Designing an antibody against an actinomycete carbonic anhydrase

An arginine near the C-terminus of this Actinomycetes carbonic anhydrase meets both chains of our antibody Fv, with acidic side chains coming from VH and aromatic rings from VL.

Target sequence: MPSIDRLLDEAAAGAPNAAPVAADPRFDPALATAVVTCMDARIDVFALLGLRIGDAHVLRNAGGVITQDTLRGLVISQRLMGTRTIVVVHHTGCGMTNRTEDVFREEVRRDTGMRPQWAGEFMARDREVEELRQCFRRLRAEPLLPHGDDVRGYLYDMEACELVRVRPE

Starting antibody: VH: EVQLVESGGGLVQPGGSLRLSCAASEFTFSDYEMSWVRQAPGKGLEWVSVIDKDTLFSYADSVKGRFTISRDSSKNTLYLQMNSLRAEDTAVYYCARAGDTEAFDYWGQGTLVTVSS VL: DIQMTQPPSPLFASVGDRVTITCRASQSVSNYLAWYQQKPGKAPKLLIYKASTLQSGVPSRFSGSGSETEFTLTISSLQPDDFATYYCQQYFISRATFGQGTKVEIK

Backbone model:
Amino acid sequence: MPSIDRLLDEAAAGAPNAAPVAADPRFDPALATAVVTCMDARIDVFALLGLRIGDAHVLRNAGGVITQDTLRGLVISQRLMGTRTIVVVHHTGCGMTNRTEDVFREEVRRDTGMRPQWAGEFMARDREVEELRQCFRRLRAEPLLPHGDDVRGYLYDMEACELVRVRPE
Amino acid sequence: EVQLVESGGGLVQPGGSLRLSCAASEFTFSDYEMSWVRQAPGKGLEWVSVIDKDTLFSYADSVKGRFTISRDSSKNTLYLQMNSLRAEDTAVYYCARAGDTEAFDYWGQGTLVTVSS
Amino acid sequence: DIQMTQPPSPLFASVGDRVTITCRASQSVSNYLAWYQQKPGKAPKLLIYKASTLQSGVPSRFSGSGSETEFTLTISSLQPDDFATYYCQQYFISRATFGQGTKVEIK
Repeated sequence: MPSIDRLLDEAAAGAPNAAPVAADPRFDPALATAVVTCMDARIDVFALLGLRIGDAHVLRNAGGVITQDTLRGLVISQRLMGTRTIVVVHHTGCGMTNRTEDVFREEVRRDTGMRPQWAGEFMARDREVEELRQCFRRLRAEPLLPHGDDVRGYLYDMEACELVRVRPE
Repeated sequence: EVQLVESGGGLVQPGGSLRLSCAASEFTFSDYEMSWVRQAPGKGLEWVSVIDKDTLFSYADSVKGRFTISRDSSKNTLYLQMNSLRAEDTAVYYCARAGDTEAFDYWGQGTLVTVSS
Repeated sequence: DIQMTQPPSPLFASVGDRVTITCRASQSVSNYLAWYQQKPGKAPKLLIYKASTLQSGVPSRFSGSGSETEFTLTISSLQPDDFATYYCQQYFISRATFGQGTKVEIK
């Protein structure tokens, strides 16, 4: 298995060919779409959704949830880059379901002596559909989004390799 | 007028295979979510499978691994490939479209599949 | 999967009766709930979608209500044409599921 250091050395030496960007690249995503999903390394977002380079903004975080940073990114995406549709993709077997946020913050406090001040939540186990509903509600309730009601939700079943649509409210 | 016509049903032995077809007129399949729904004799409706675009598809647990949904846009036809058939697969199979209502607003008249030795 | 539960069949009624059929979901389906009518030997027919919206061409004696987990189909004055089996179905997730059906039979 290659190490990250080897890959970075090869990139710095100019060896890898990146896919060419068109001579006049557009800032605006071709599908007018932003995708929010989990950072889980097993998810290839482009392959999963059939996306080509330039089709959509892709925002990833722990759990694919709507944080303040996610909202800022989506506001920029819609107001400055012409996107309208938001696609939220969650998945089964997410590592964000194995404890609560309070438990996690206490673990960090015990180890470091410092209590985390971030806003965040772990997901409820076996509540993946309900977690998507919470994302829909947060997006719909955000007055800074021009198109917070144009949302698509999906649950990716990792074992079955099956993308299940969840309708927004 | 939207029309859906199923075909390909018949009598087959357990372990056998069949391919069902659903021909559509008056609309383009690729614009709509399409499902197969079955009904065993004297029983209720059971959803079997869905396809929406060529990348979103799901199956009921009772058929997963044995049935494959697909479509051919050039023929405007929906398919259900059924393998390793069992007696409990005996049913009338309907194709159904989820239109602007997002519910199943159009149904075919169904095709009977009988799995018996 | 989301389980849909309807009352036991059959439900006996007379022409002119107000008929109420309930449907319960094992978890919230918001208002993504449809009602279908089916007569013997025929394909199902969509009556109601989005819990309460009447499909085009369906008589106004049919109505739907409810949200989240509890839903009701009402026939305000039962007609001879209404003796049939009625199914609820959630389409909140793409893995759709149907209730077991409630058959309305003549008393």

Numbering is sequential along each chain; antibody residues are marked VH or VL, and unmarked residues belong to the target. Our arginine is R167, in a loop following the strand from E162 to R165, while a nearby helix supplies V129 and R133. All structures and outcomes here are computational predictions about the interface, not measurements. Each design is compared with the best so far, the template.

1. What happens if we change E to S at VH position 33 and S to L at VL position 30? The predicted loss is large. VH E33 forms salt bridges with R165 and R167, while VL S30 only grazes R133 and E169. The altered antibody cannot be placed reliably, so lost charge pairing and added bulk both remain plausible causes.

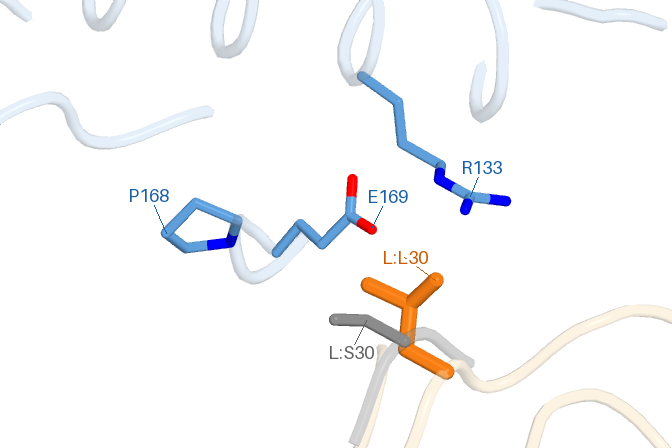
S to L at VL position 30, with the old side chain gray, the new one orange, and target R133, P168 and E169 blue. These views use one predicted model apiece and draw its polar contacts as dashes; some don't hold up in repeat predictions, and the text doesn't count them.

2. How about S to G at VL position 28 with I to T at VL position 93? This design ranks higher and becomes the template. Glycine gives up the serine's hydrogen bond to R133. Isoleucine rests against V129, V164 and V166, whereas the smaller, polar threonine only brushes V164, R165 and V166. These thinner contacts do not explain the gain, and neither change can claim it alone.

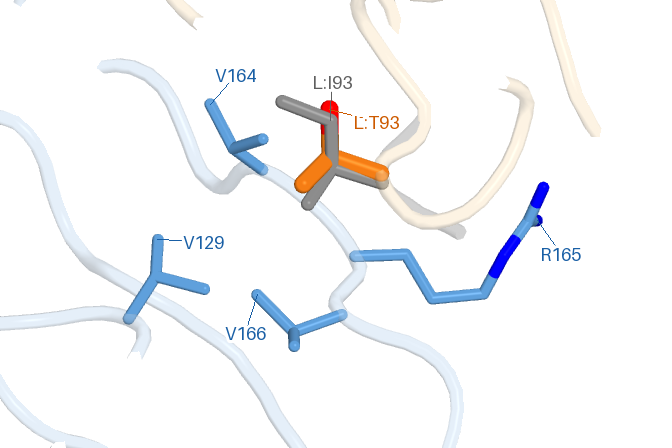
I to T at VL position 93, beside target V129, V164, R165 and V166.

3. What do you expect from S to T at VH position 58 and F to Y at VL position 92? The ranking hardly moves, so the template stays. VH T58 turns a faint contact with E162 into a hydrogen bond. VL Y92 keeps the phenylalanine's contacts, reaches E169, and adds hydrogen bonds to R133 and the R167 backbone. Perhaps these bonds only repay the cost of taking polar groups out of water.

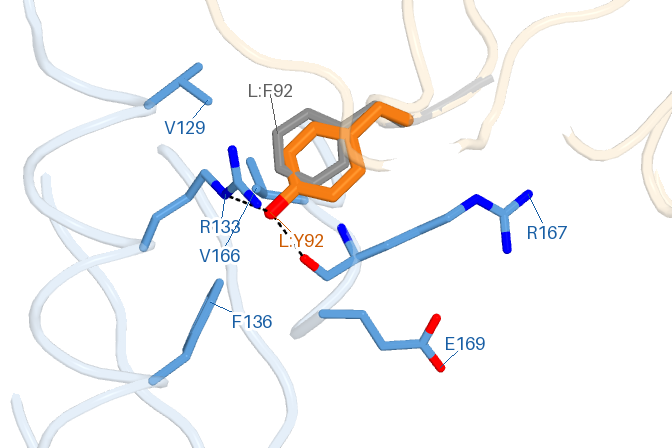
F to Y at VL position 92, among target V129, R133, V166, R167 and E169.

4. And E to D at VH position 102 with S to M at VL position 30? The design ranks far lower. In the template, VH E102 lies along R167 and pairs with its charge. Aspartate may fall short, or methionine may crowd the space near R133 and E169, but there is no trustworthy new structure to tell us.

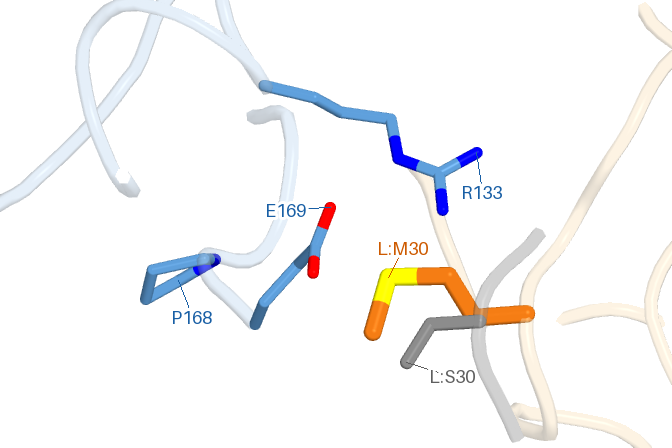
S to M at VL position 30, near target R133, P168 and E169.

5. What does S to D at VL position 30 do by itself? It brings a large predicted loss. Where serine makes only glancing contact, aspartate forms a salt bridge with R133 but also presses against E169. Repulsion between the two acids probably outweighs the new attraction.

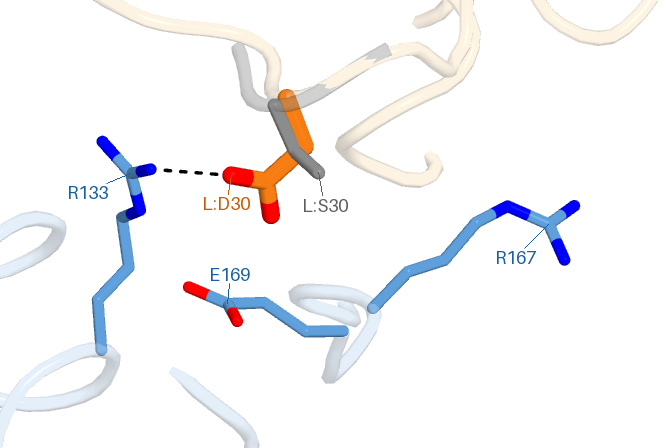
S to D at VL position 30, with target R133, R167 and E169.

6. Where do Y to F at VH position 59 and E to T at VH position 102 leave us? Lower in the ranking. Either ring at VH 59 merely skims E162, but threonine at VH 102 loses the glutamate's hold on R167. Although the VH D100 backbone picks up a hydrogen bond to R167, VH D52 loses its salt bridge to R165. Poorer pairing of both arginines is a likely cause.

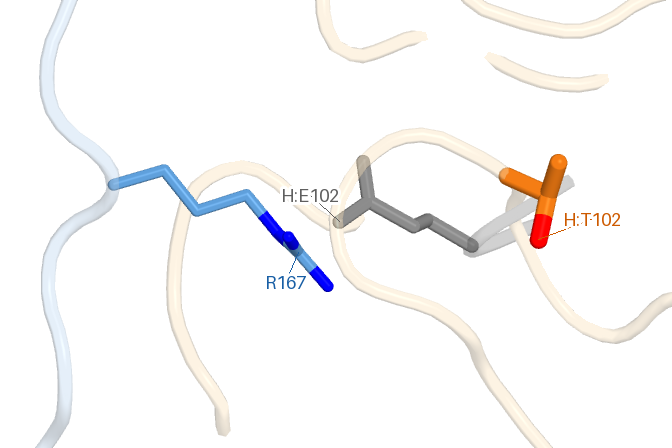
E to T at VH position 102, with target R167.

7. What follows from F to L at VL position 92? A predicted gain, and a new template. Leucine lets go of V129 but still nestles against R133, V166 and R167, keeping the backbone hydrogen bond to R167. VL T93 now meets V129, and the VL G28 backbone bonds to R133, suggesting that a smaller hydrophobic side chain lets its neighbours settle against the helix.

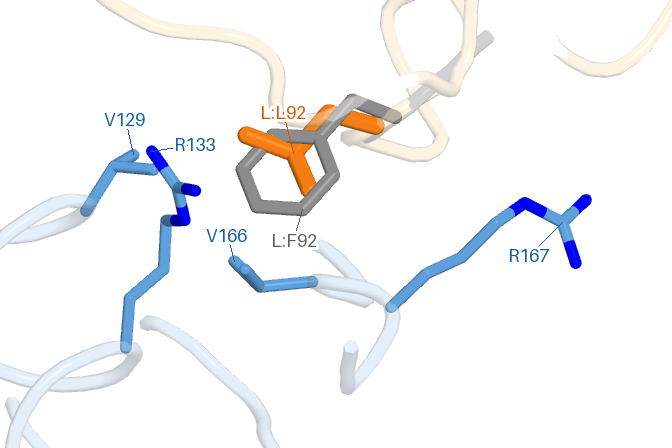
F to L at VL position 92, among target V129, R133, V166 and R167.

8. How do S to Y at VH position 58 and S to Q at VL position 94 fare? They rank far lower. In the template, VH S58 hydrogen-bonds to E162 and VL S94 to the R165 backbone. Larger side chains may not fit so near the strand, though the new complex is too uncertain to show this or to separate the changes.

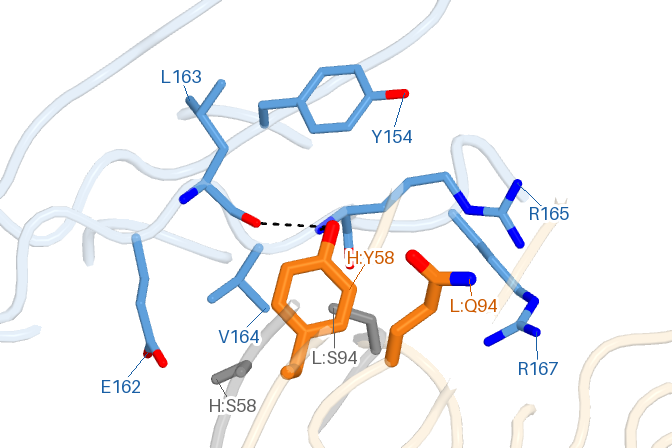
S to Y at VH position 58 and S to Q at VL position 94, along target E162 to R165.

9. What about T to V at VH position 55 and F to I at VH position 57? The pair ranks higher and is carried forward. VH V55 lightly touches L163, where threonine has no consistent contact, and VH I57 grazes L163 as well as E162. A better hydrophobic fit is possible, but such faint contacts explain little.

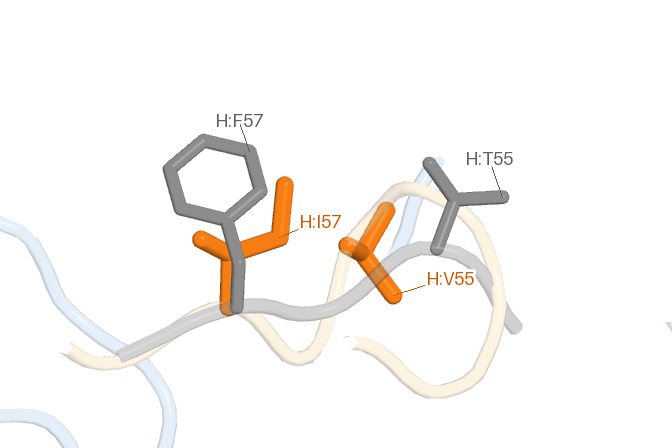
T to V at VH position 55 and F to I at VH position 57, with no target residue near enough to draw.

10. What if we change L to V at VH position 56 and S to N at VL position 94? The result is a predicted loss. The shorter valine keeps L163 but no longer reaches Y154, while asparagine preserves the serine's contacts with R165. Elsewhere, VH Y59 loses its backbone hydrogen bond to E162, and VL L92 stops leaning on R167. Either change could be responsible.

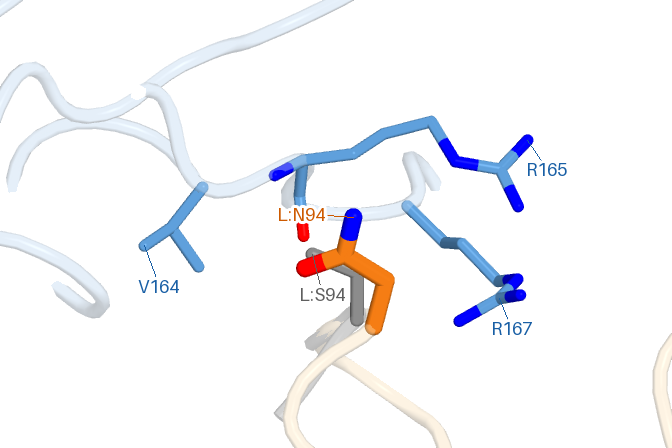
S to N at VL position 94, beside target V164, R165 and R167.

11. How does D to E at VH position 52 combine with L to V at VH position 56? The design ranks about level, and we keep the template. Glutamate maintains the salt bridge to R165, and here valine, like leucine, contacts both Y154 and L163. Valine thus seems tolerable when the surrounding interactions survive.

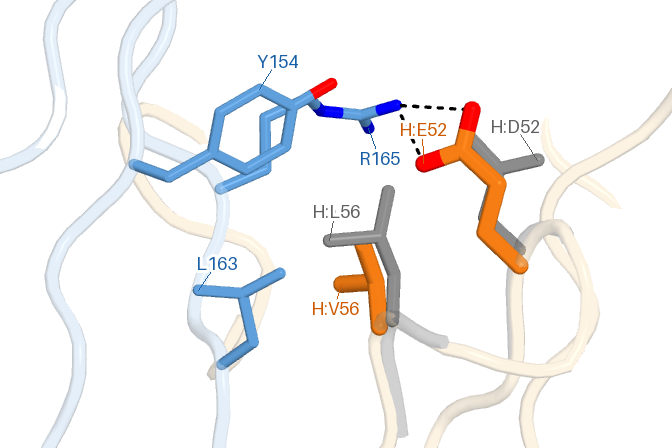
D to E at VH position 52 and L to V at VH position 56, with target Y154, L163 and R165.

12. What comes of S to G at VL position 30 and Y to F at VL position 32? No clear predicted gain or loss, so neither is kept. Glycine still brushes R133, though no longer E169. Phenylalanine loses the tyrosine's hydrogen bond to the P168 backbone but stays against R167 and P168, so the ring appears to matter more than its hydroxyl.

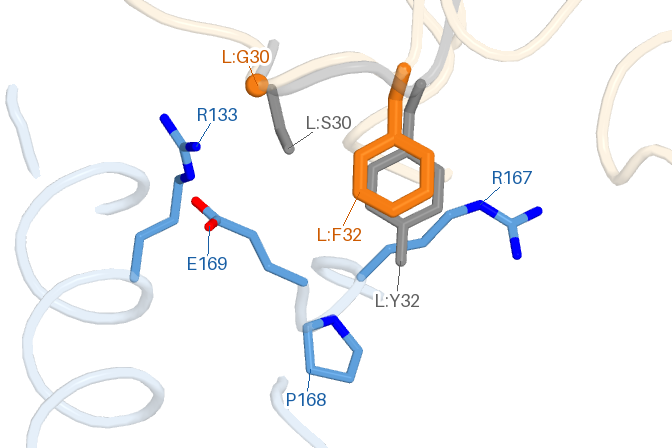
S to G at VL position 30 and Y to F at VL position 32, with target R133, R167, P168 and E169.

13. And S to N at VL position 94 alone? It ranks lower. The R165 contacts persist, yet the VH Y59 bond to E162 and the packing of VL L92 against R167 vanish again. Asparagine is therefore enough to cause those losses from design 10, perhaps because its extra bulk shifts the neighbouring loops.

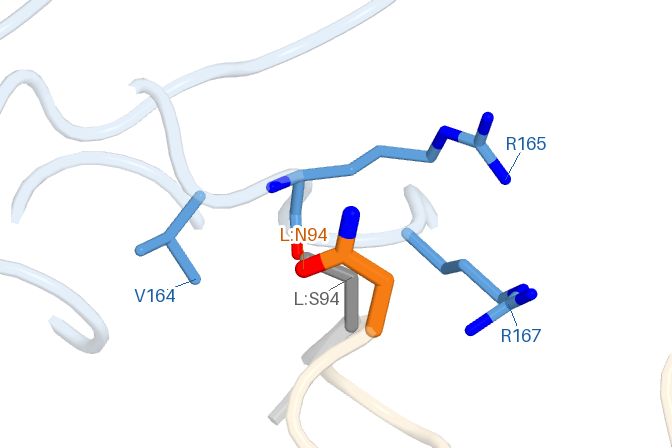
S to N at VL position 94, with target V164, R165 and R167.

14. Where would you place D to E at VH position 52 with A to M at VH position 98? Roughly even with the template, which stands. The salt bridge to R165 holds. Methionine just reaches R167, which alanine does not, while VH E102 loses its packing and salt bridge there. That pairing seems dispensable in this setting.

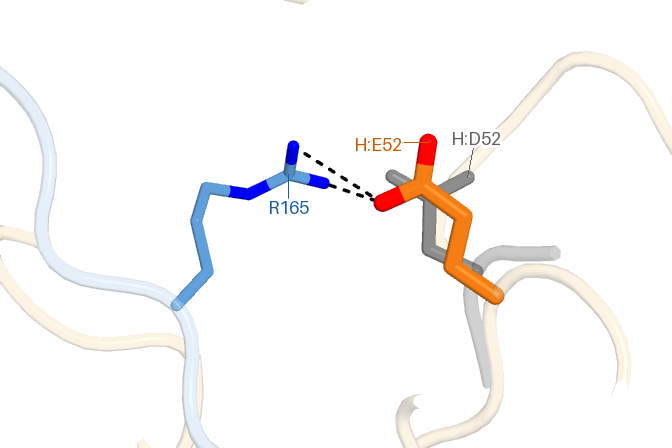
D to E at VH position 52, beside target R165.

15. What if D to E at VH position 52 comes with Y to F at VL position 32? The ranking is essentially unchanged, and the template remains. Either acid pairs with R165. Phenylalanine again gives up the bond to P168, and both it and VL S30 now lie against E169, with no evident net benefit.

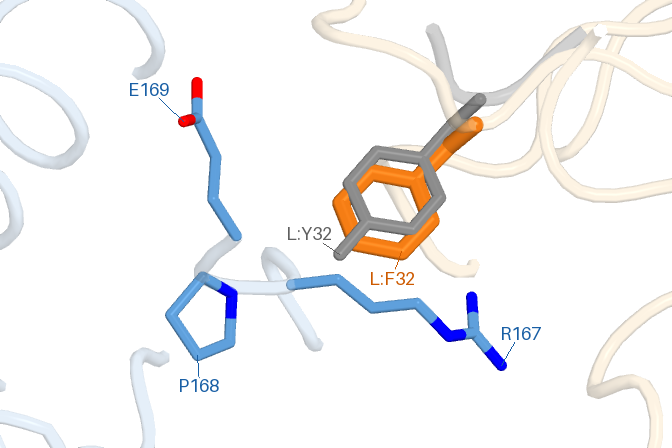
Y to F at VL position 32, near target R167, P168 and E169.

16. How do L to V at VH position 56 and I to T at VH position 57 turn out? They give a predicted loss. Threonine touches E162 and L163 as lightly as isoleucine does, but valine loses Y154 and VH D52 loses its salt bridge to R165. Design 11 retains both interactions, which may explain the difference.

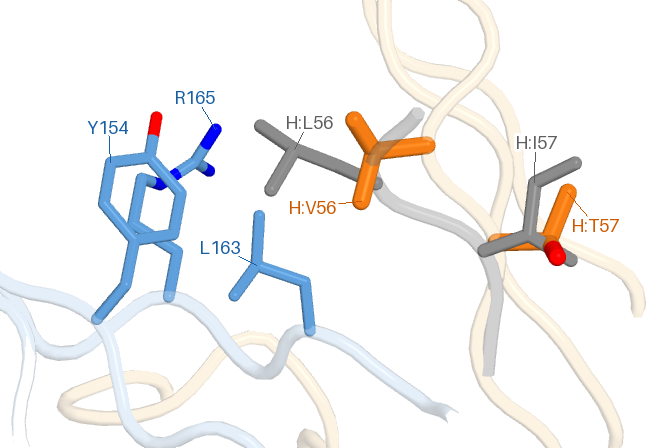
L to V at VH position 56 and I to T at VH position 57, with target Y154, L163 and R165.

The best overall is design 9, which ranks far higher than the start and has a confidently predicted interface. It carries VL G28, L92 and T93 together with VH V55 and I57.

Final antibody: VH: EVQLVESGGGLVQPGGSLRLSCAASEFTFSDYEMSWVRQAPGKGLEWVSVIDKDVLISYADSVKGRFTISRDSSKNTLYLQMNSLRAEDTAVYYCARAGDTEAFDYWGQGTLVTVSS VL: DIQMTQPPSPLFASVGDRVTITCRASQGVSNYLAWYQQKPGKAPKLLIYKASTLQSGVPSRFSGSGSETEFTLTISSLQPDDFATYYCQQYLTSRATFGQGTKVEIK

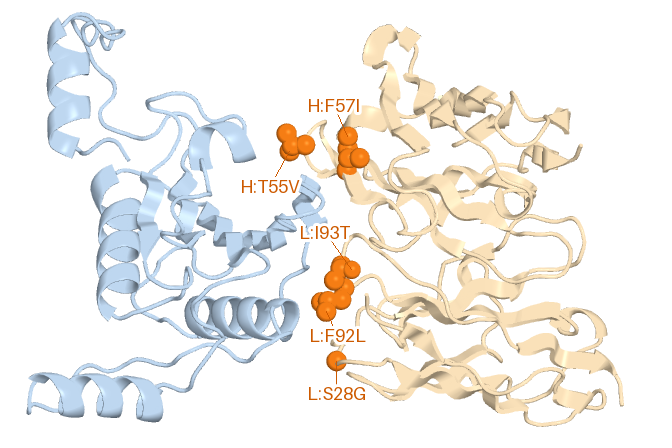
The whole final complex, with the target pale blue, the antibody pale orange, and side chains that differ from the start as orange spheres.

So what does this target want? The predictions favor acids facing its arginines: VH E33 and either acid at VH 52 for R165, VH E33 and, less strictly, VH E102 for R167, and VL E68 for R133. The basic VH K64 and VL R95 answer E162. Backbone hydrogen bonds from VL 91, 92 and 94 hold R165 and R167, with leucine favored over an aromatic ring at VL 92 and a small serine at VL 94. A ring at VL 32 covers R167 and P168, and leucine at VH 56 spans Y154 and L163 more dependably than valine. VL G28 with T93, and VH V55 with I57, are favored as pairs.

The predictions argue against an acid at VL 30 beside E169, and possibly against bulk there. They also disfavor enlarging VL 94 and giving up a salt bridge to R165.